# A nanobody against the ascorbate-specific EIIA component of Pseudoclavibacter

The nanobody covered a mostly helical surface of its target, the ascorbate-specific PTS system EIIA component from Pseudoclavibacter. Aliphatic side chains formed the middle of this patch, with lysines, aromatic rings and a loop arginine around them.

Target sequence: MNAQATPELQFDSTSVRLAEHALDWRQAVGQMGELLAERGFAKSGYTSNMVRVIERFGPYVVVGPGVALVHARPGEETIENGLAVITYPEGVGFGHARYDPVRVVVGMTATSASEHLKLIAALAKTFDNDAVLGELIAAASPESLVELLKPRLVAAGLLVA

Starting nanobody: QVQLQESGGGLVQAGGSLRLSCAASGQISSTDAMGWFRQAPGKEREFVALIFWRIGYPYYADSVQGRFTISRDNAETTVYLQMNSLKPEDTAVYYCAAVTIFDGIDPSDWDYWGQGTQVTVSS

In silico complex, binder last:
């Protein structure tokens, strides 16, 4: 019986865009919102919810050197638990005094408050590591980025191998 | 290995404000989150607010969102709960709590607890 089954977090190479460009964090969040919607993880209104989180809480979404974790509370705009990654080699300013510029934007969706908070906690720990950022920026393809990141997500309890 | 001591509770008129403090000591850097719970007479302890320690991200129960603010000091040894627009329904013993590995907002998921501070909101 799966009374404590791990929620299925959707993440594969179609959830990854490499070497994108954004003029500012609003454009980067917009690009992430489009990817999350394309993947069926969220409806289009999720983008404005993520923007509101950043406007209200500021740079707290920047969770490690060069890494932002963009998200919004579960609600009518969320469809399933999903993860997406976009890289920005030229950097995007999010306003974090220590960790800017952001070069990796990780987007997440969750279908419940409990799953949402568990994902935030686990992902923040995963990206509190400079080596992870370097590996992600150096990835040659979406497939190789998934191969680099997937074992860390498995170790964090977010994916099943 | 985390010790927590609350202060700042008291009696306040409806519409008023209070600021609770939680002094933390021990291995705080090993915790995922710190937060506040409350227990009104005859009710179960319920989640109020948390802050993820490493990243400073706050999260609030629906009943207090917009009225309460959780924060921490620059030394990261004290957590605060600023409570504005207080209502009689906010009357409770408020407990500071910490968790090493975050697994939810149910009180049974949390590892360390303070002794509590009484907040009473009169009409």
């Amino acid at each position: 019986m799966n009374a404590q089954a791990t929620p299925e977090l959707q993440f594969d190479s179609t959830s990854v865009r490499l070497a994108e460009h954004a003029l500012d964090w609003r454009q980067a969040v917009g690009q992430m919102g489009e990817l999350l919607a394309e993947r069926g993880f969220a409806k289009s209104g999720y983008t404005s919810n993520m923007v509101r989180v950043i406007e209200r809480f500021g740079p707290y979404v920047v969770v490690g050197p060069g890494v932002a974790l963009v998200h919004a509370r579960p609600g009518e705009e969320t469809i399933e638990n999903g993860l997406a990654v976009i890289t920005y080699p030229e950097g995007v300013g999010f306003g974090h005094a220590r960790y800017d510029p952001v070069r990796v934007v990780v987007g997440m969706t969750a279908t419940s408050a409990s799953e949402h908070l568990k994902l935030i906690a686990a992902l923040a720990k995963t990206f509190d590591n400079d080596a992870v950022l370097g590996e992600l920026i150096a990835a040659a393809s979406p497939e190789s980025l998934v191969e680099l990141l997937k074992p860390r997500l498995v170790a964090a309890g977010l994916l099943v191998a | 290995q985390v010790q927590l001591q609350e202060s700042g509770g008291g009696l306040v008129q409806a519409g008023g404000s209070l600021r609770l403090s939680c002094a933390a000591s021990g291995q705080i850097s090993s915790t995922d989150a710190m937060g506040w719970f409350r227990q009104a007479p005859g009710k179960e302890r319920e989640f109020v607010a948390l802050i993820f320690w490493r990243i400073g991200y706050p999260y609030y129960a629906d009943s207090v969102q917009g009225r309460f603010t959780i924060s921490r000091d620059n030394a990261e040894t004290t957590v605060y709960l600023q409570m504005n627009s207080l209502k009689p329904e906010d009357t409770a013993v408020y407990y500071c709590a910490a968790v090493t590995i975050f697994d939810g907002i149910d009180p049974s998921d949390w590892d360390y607890w303070g002794q509590g501070t009484q907040v009473t909101v009169s009409s």

Every structure and every effect on binding described here came from computation, not experiment. Numbering is sequential along each chain, not by an antibody scheme.

At the start, the nanobody's CDR2 lay across target L117, I120, A121 and A124, while F102 reached in from CDR3. Binder D32, D103 and D62 formed salt bridges with target K125, K118 and R73, respectively. Each variant was made from the best design so far, called the template.

## CDR2 and the flanking salt bridges

Swapped into the template, Y59->L greatly impaired predicted binding. The tyrosine had rested against target R73 and L117, and with leucine the nanobody could not be placed reliably. A broad ring may span those side chains in a way that a branched aliphatic group cannot.

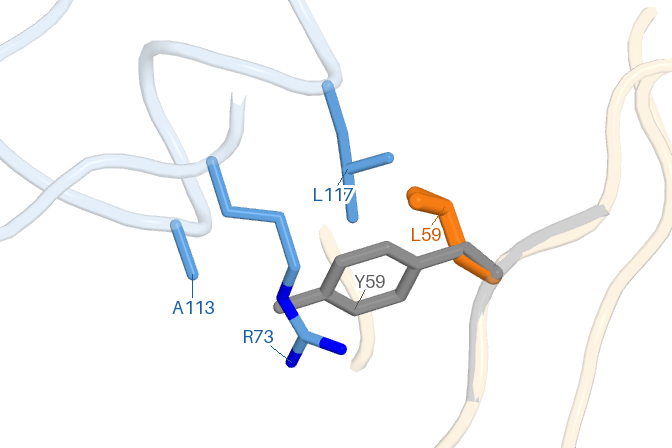
Y59->L is laid onto the earlier pose, with the old side chain gray, the new one orange, and target R73, A113 and L117 blue. Here and below, any dashes link polar atoms that lie close in one sampled model; the text goes by what most predictions agree on, which may be fewer bonds.

The D32->A variant was compared with the template, and its modelled binding was worse. Alanine gave up the CDR1 salt bridge to target K125, and binder F102 came off target K118. New contacts elsewhere, including a hydrogen bond from binder Y57 to target H71, apparently did not compensate.

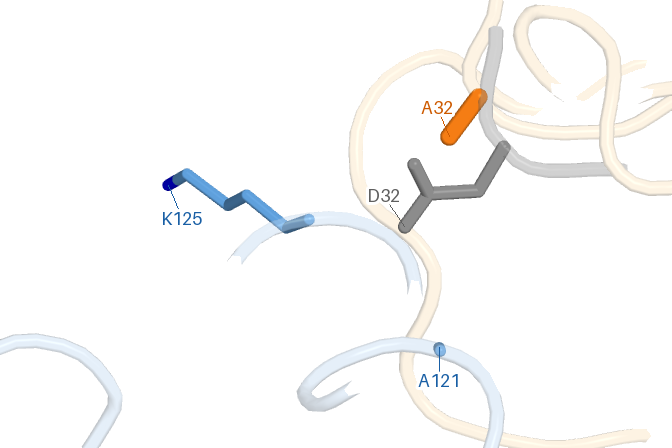
D32->A is shown beside target A121 and K125.

For I55->L + Y59->G + I105->W, the prediction was far worse. Binder I55 had lain against target V63 and A124, and I105 had grazed target L117. No dependable pose emerged. Losing the ring at 59 was a plausible cause, although the other mutations could have contributed.

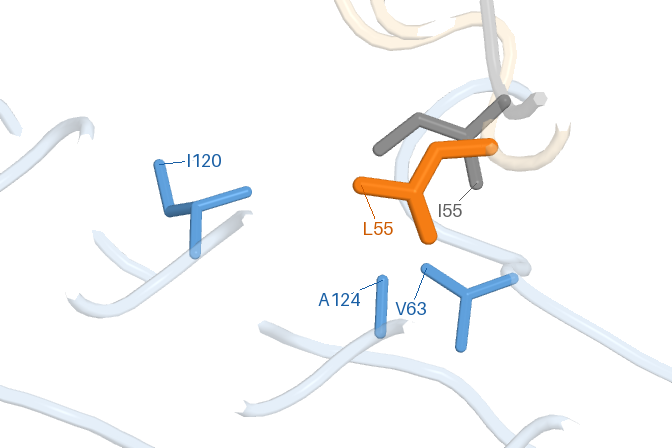
I55->L is shown with target V63, I120 and A124.

I55->P + Y57->W was worth a look, because it weakened predicted binding. Proline still met target V63 and A124. Tryptophan kept the tyrosine's contact with target I120 but exchanged H71 for target Y60, V63, L69 and A124. The broader packing did not explain the decline, which might reflect the loss of H71 or proline's constraint on the loop.

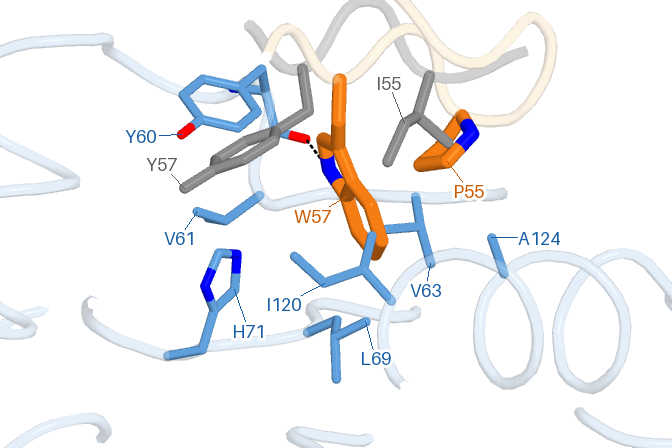
I55->P + Y57->W is shown among target Y60, V63, L69, H71, I120 and A124.

Introduced into the template, D32->N + F52->T + D103->T sharply reduced computed binding and left the pose uncertain. It neutralized the partners of target K125 and K118 and removed a ring that had covered target L117, I120 and A121. These effects could not be separated.

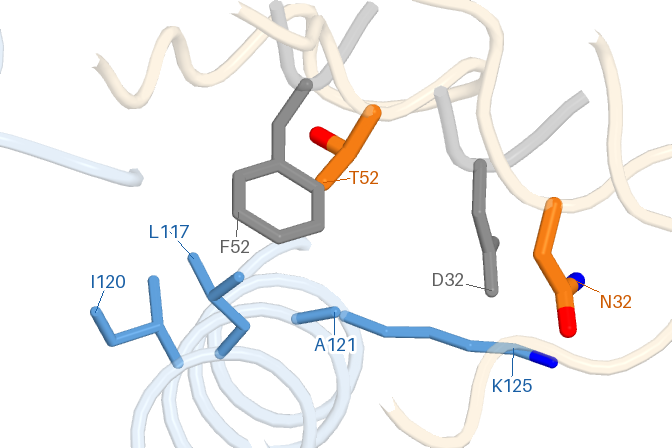
D32->N and F52->T are shown with target L117, I120, A121 and K125.

The I55->L + D103->F variant was weighed against the template, and its predicted binding was far worse. No reliable complex was available to inspect. Phenylalanine could not pair with the charge of target K118, and leucine changed the branching beside target V63 and A124, so either might have been responsible.

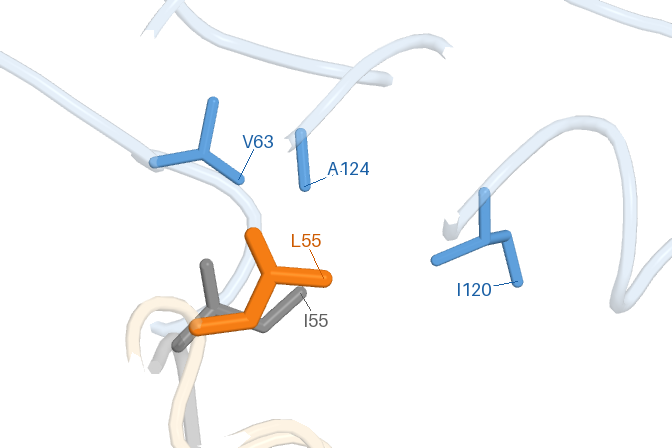
I55->L is shown near target V63, I120 and A124.

## Around target L117 and K118

For L50->I, the computed verdict was worse. Leucine had only brushed target L117, whereas isoleucine packed against it, and binder Y59 gained a hydrogen bond to target H116. The contacts did not account for this result.

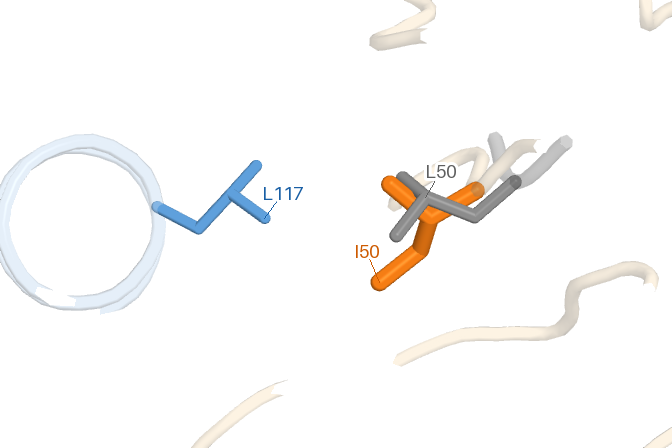
L50->I is shown next to target L117.

D103->N merited a look, because it left predicted binding about the same. The salt bridge to target K118 became a hydrogen bond, suggesting that a neutral polar partner was enough here. The starting design remained the template.

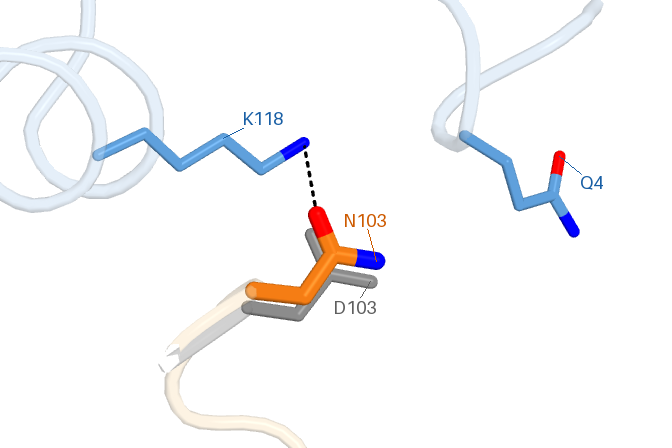
D103->N is shown with target Q4 and K118.

Swapped into the template, G104->S + I105->M improved predicted binding. Serine, like glycine, only skimmed target S114. Methionine settled against target A113 and L117, where isoleucine had hardly reached L117, although binder F102 lost target A121. The longer, flexible side chain may have suited this hydrophobic spot, but neither mutation was tested alone. Both were carried forward.

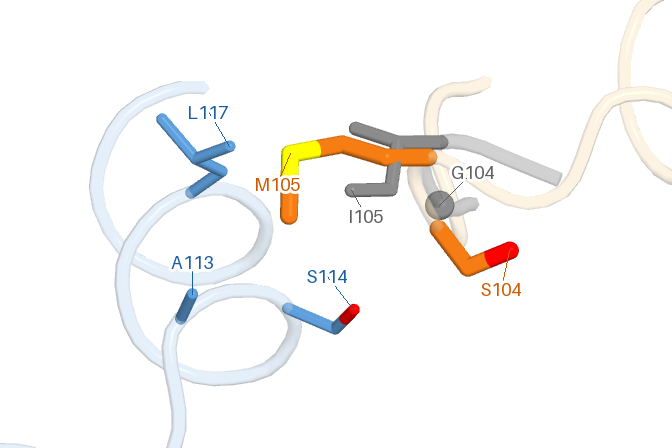
G104->S + I105->M is shown with target A113, S114 and L117.

## CDR2 between target R73 and the helix

The F52->Y + Y59->R + D103->T variant was set against the new template, and its modelled binding was far worse. It had no trustworthy pose. On the earlier geometry, it would have brought a hydroxyl toward the aliphatic patch, put a positive charge near target R73 and removed the salt bridge to target K118. Any of these could have been costly.

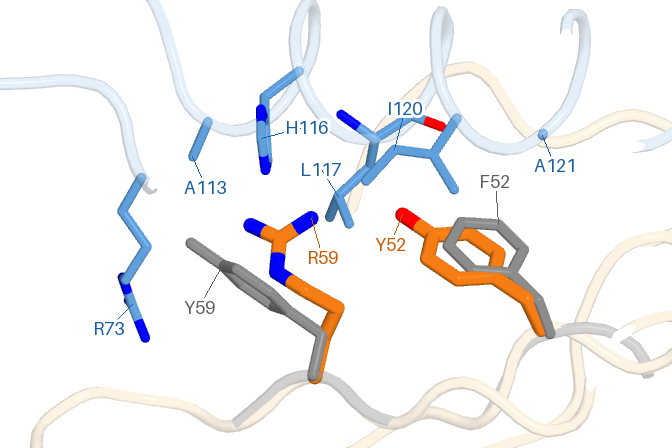
F52->Y and Y59->R are laid onto the earlier pose, with target R73, H116, L117, I120 and A121.

For P58->T + Y59->W + D103->N, the prediction was better. Tryptophan kept the packing on target R73 and L117 and extended it to A113 and H116, while binder Y57 gained target L117. Threonine abandoned proline's contacts with target F57 and Y60, and the hydrogen bonds to target R73 from binder Y59, Y60 and Q65 disappeared. Asparagine again hydrogen-bonded to target K118. Since that mutation had been neutral earlier, the larger ring was an attractive explanation, though it was not separated from P58->T. All three entered the template.

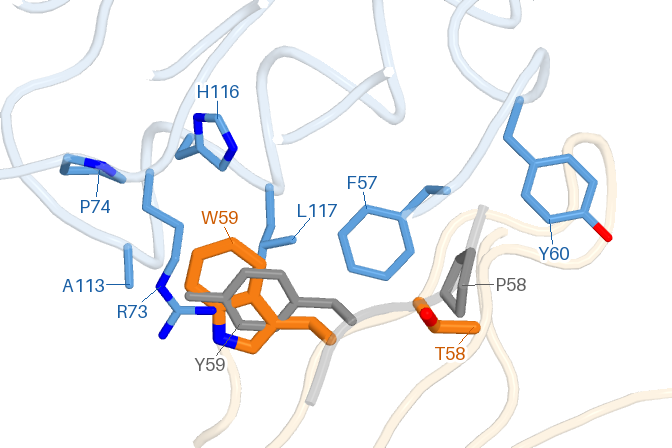
P58->T and Y59->W are shown with target F57, Y60, R73, A113, H116 and L117.

F52->L deserved a look, because it strengthened computed binding. Leucine held target I120 and A121 but released L117, which binder L50 now packed against. Binder D32 gained target A121, while binder I55 lost target A124. A smaller hydrophobic group may have let its neighbours settle onto the helix. This variant became the template.

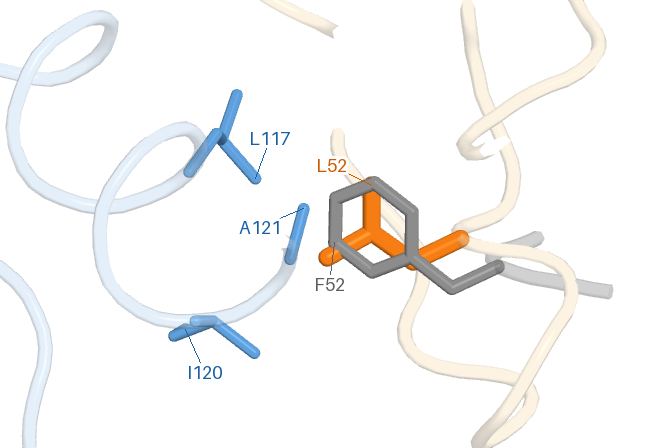
F52->L is shown against target L117, I120 and A121.

Placed in that template, L50->G severely impaired predicted binding. Glycine lost the contact with target L117. Binder Y57 also lost its hydrogen bond to target H116 and its packing on I120, and binder W59 came off target R73. Given the earlier result with isoleucine, leucine's particular shape seemed to support the surrounding interface.

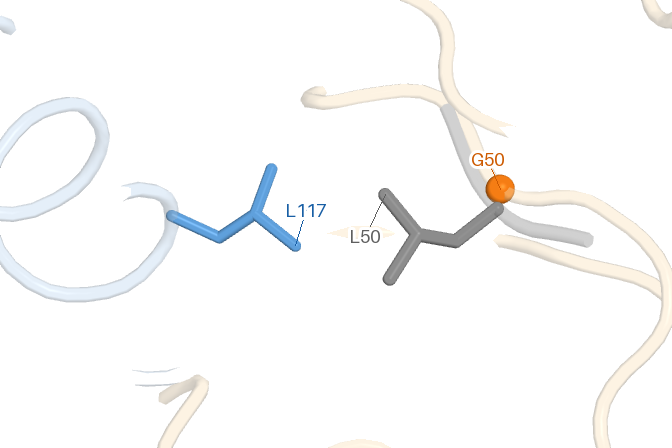
L50->G is shown beside target L117.

## The K125 edge and the target's histidines

The D32->W variant was compared with the template, and its expected binding was far worse. Tryptophan leaned on target K125 but forfeited the salt bridge and the contact with target A121. Binder I55 and D62 regained target A124 and R73, respectively, without rescuing it. With both small and large neutral replacements disfavored, the charge probably mattered.

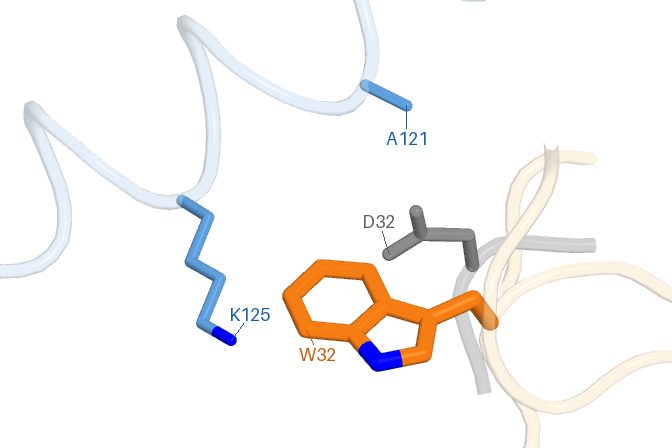
D32->W is shown with target A121 and K125.

For R54->P + N103->D, the computed call was far worse. Arginine had lain along target A124 and K125, whereas proline scarcely reached A124. Aspartate restored the salt bridge to target K118, which asparagine by then only grazed. Because those residues had been interchangeable at 103 earlier, suspicion fell on proline, through lost packing or a distorted loop, but it was not tested alone.

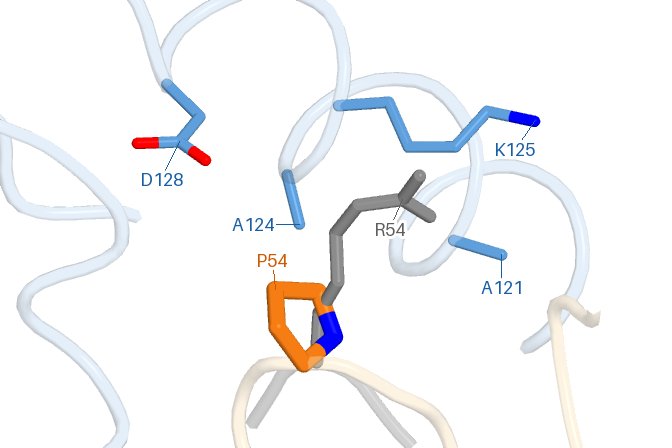
R54->P is shown with target A121, A124, K125 and D128.

Y57->V was worth examining, because it lowered predicted binding. Tyrosine had fitted among target F57, H71, L117 and I120 and hydrogen-bonded to target H116. Valine made only glancing contact with H71, L117 and I120, presumably being too short, and a new contact between binder F102 and target S114 did not make up the difference.

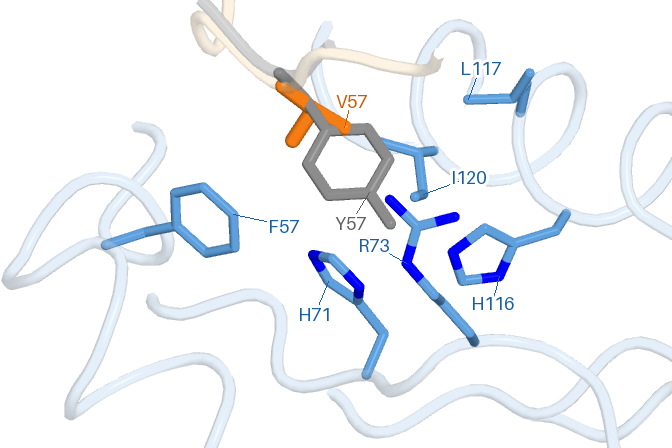
Y57->V is shown among target F57, H71, H116, L117 and I120.

## The whole interface

The best design carried F52->L + P58->T + Y59->W + D103->N + G104->S + I105->M. Its interface was modelled with confidence, and its predicted binding was far better than that of the start.

Final nanobody: QVQLQESGGGLVQAGGSLRLSCAASGQISSTDAMGWFRQAPGKEREFVALILWRIGYTWYADSVQGRFTISRDNAETTVYLQMNSLKPEDTAVYYCAAVTIFNSMDPSDWDYWGQGTQVTVSS

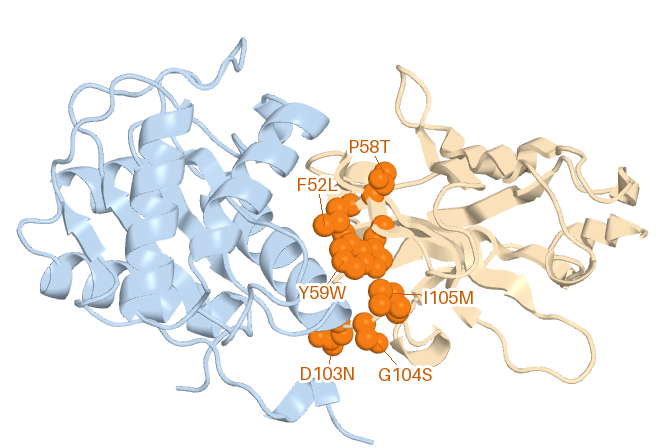
The final complex is shown with the target pale blue, the binder pale orange and the side chains that differ from the start as orange spheres.

The predictions favored a binder that covered the target's hydrophobic helix face, mainly with CDR2. That meant leucine at binder 50 against target L117, leucine at 52 against target I120 and A121, tyrosine at 57 reaching target H71 and H116, and a large aromatic ring at 59 between target R73 and the helix. Binder R54, I55, F102 and M105 completed the packing, although their individual contributions were not isolated.

At the edges, the predictions favored aspartate at binder 32 opposite target K125, while either aspartate or asparagine served at 103 near target K118. They argued against removing the rings at 57 and 59, shrinking or rebranching L50, neutralizing D32 and, less certainly, placing proline at 54 or 55. Added bulk or contact alone was no guarantee of better predicted binding.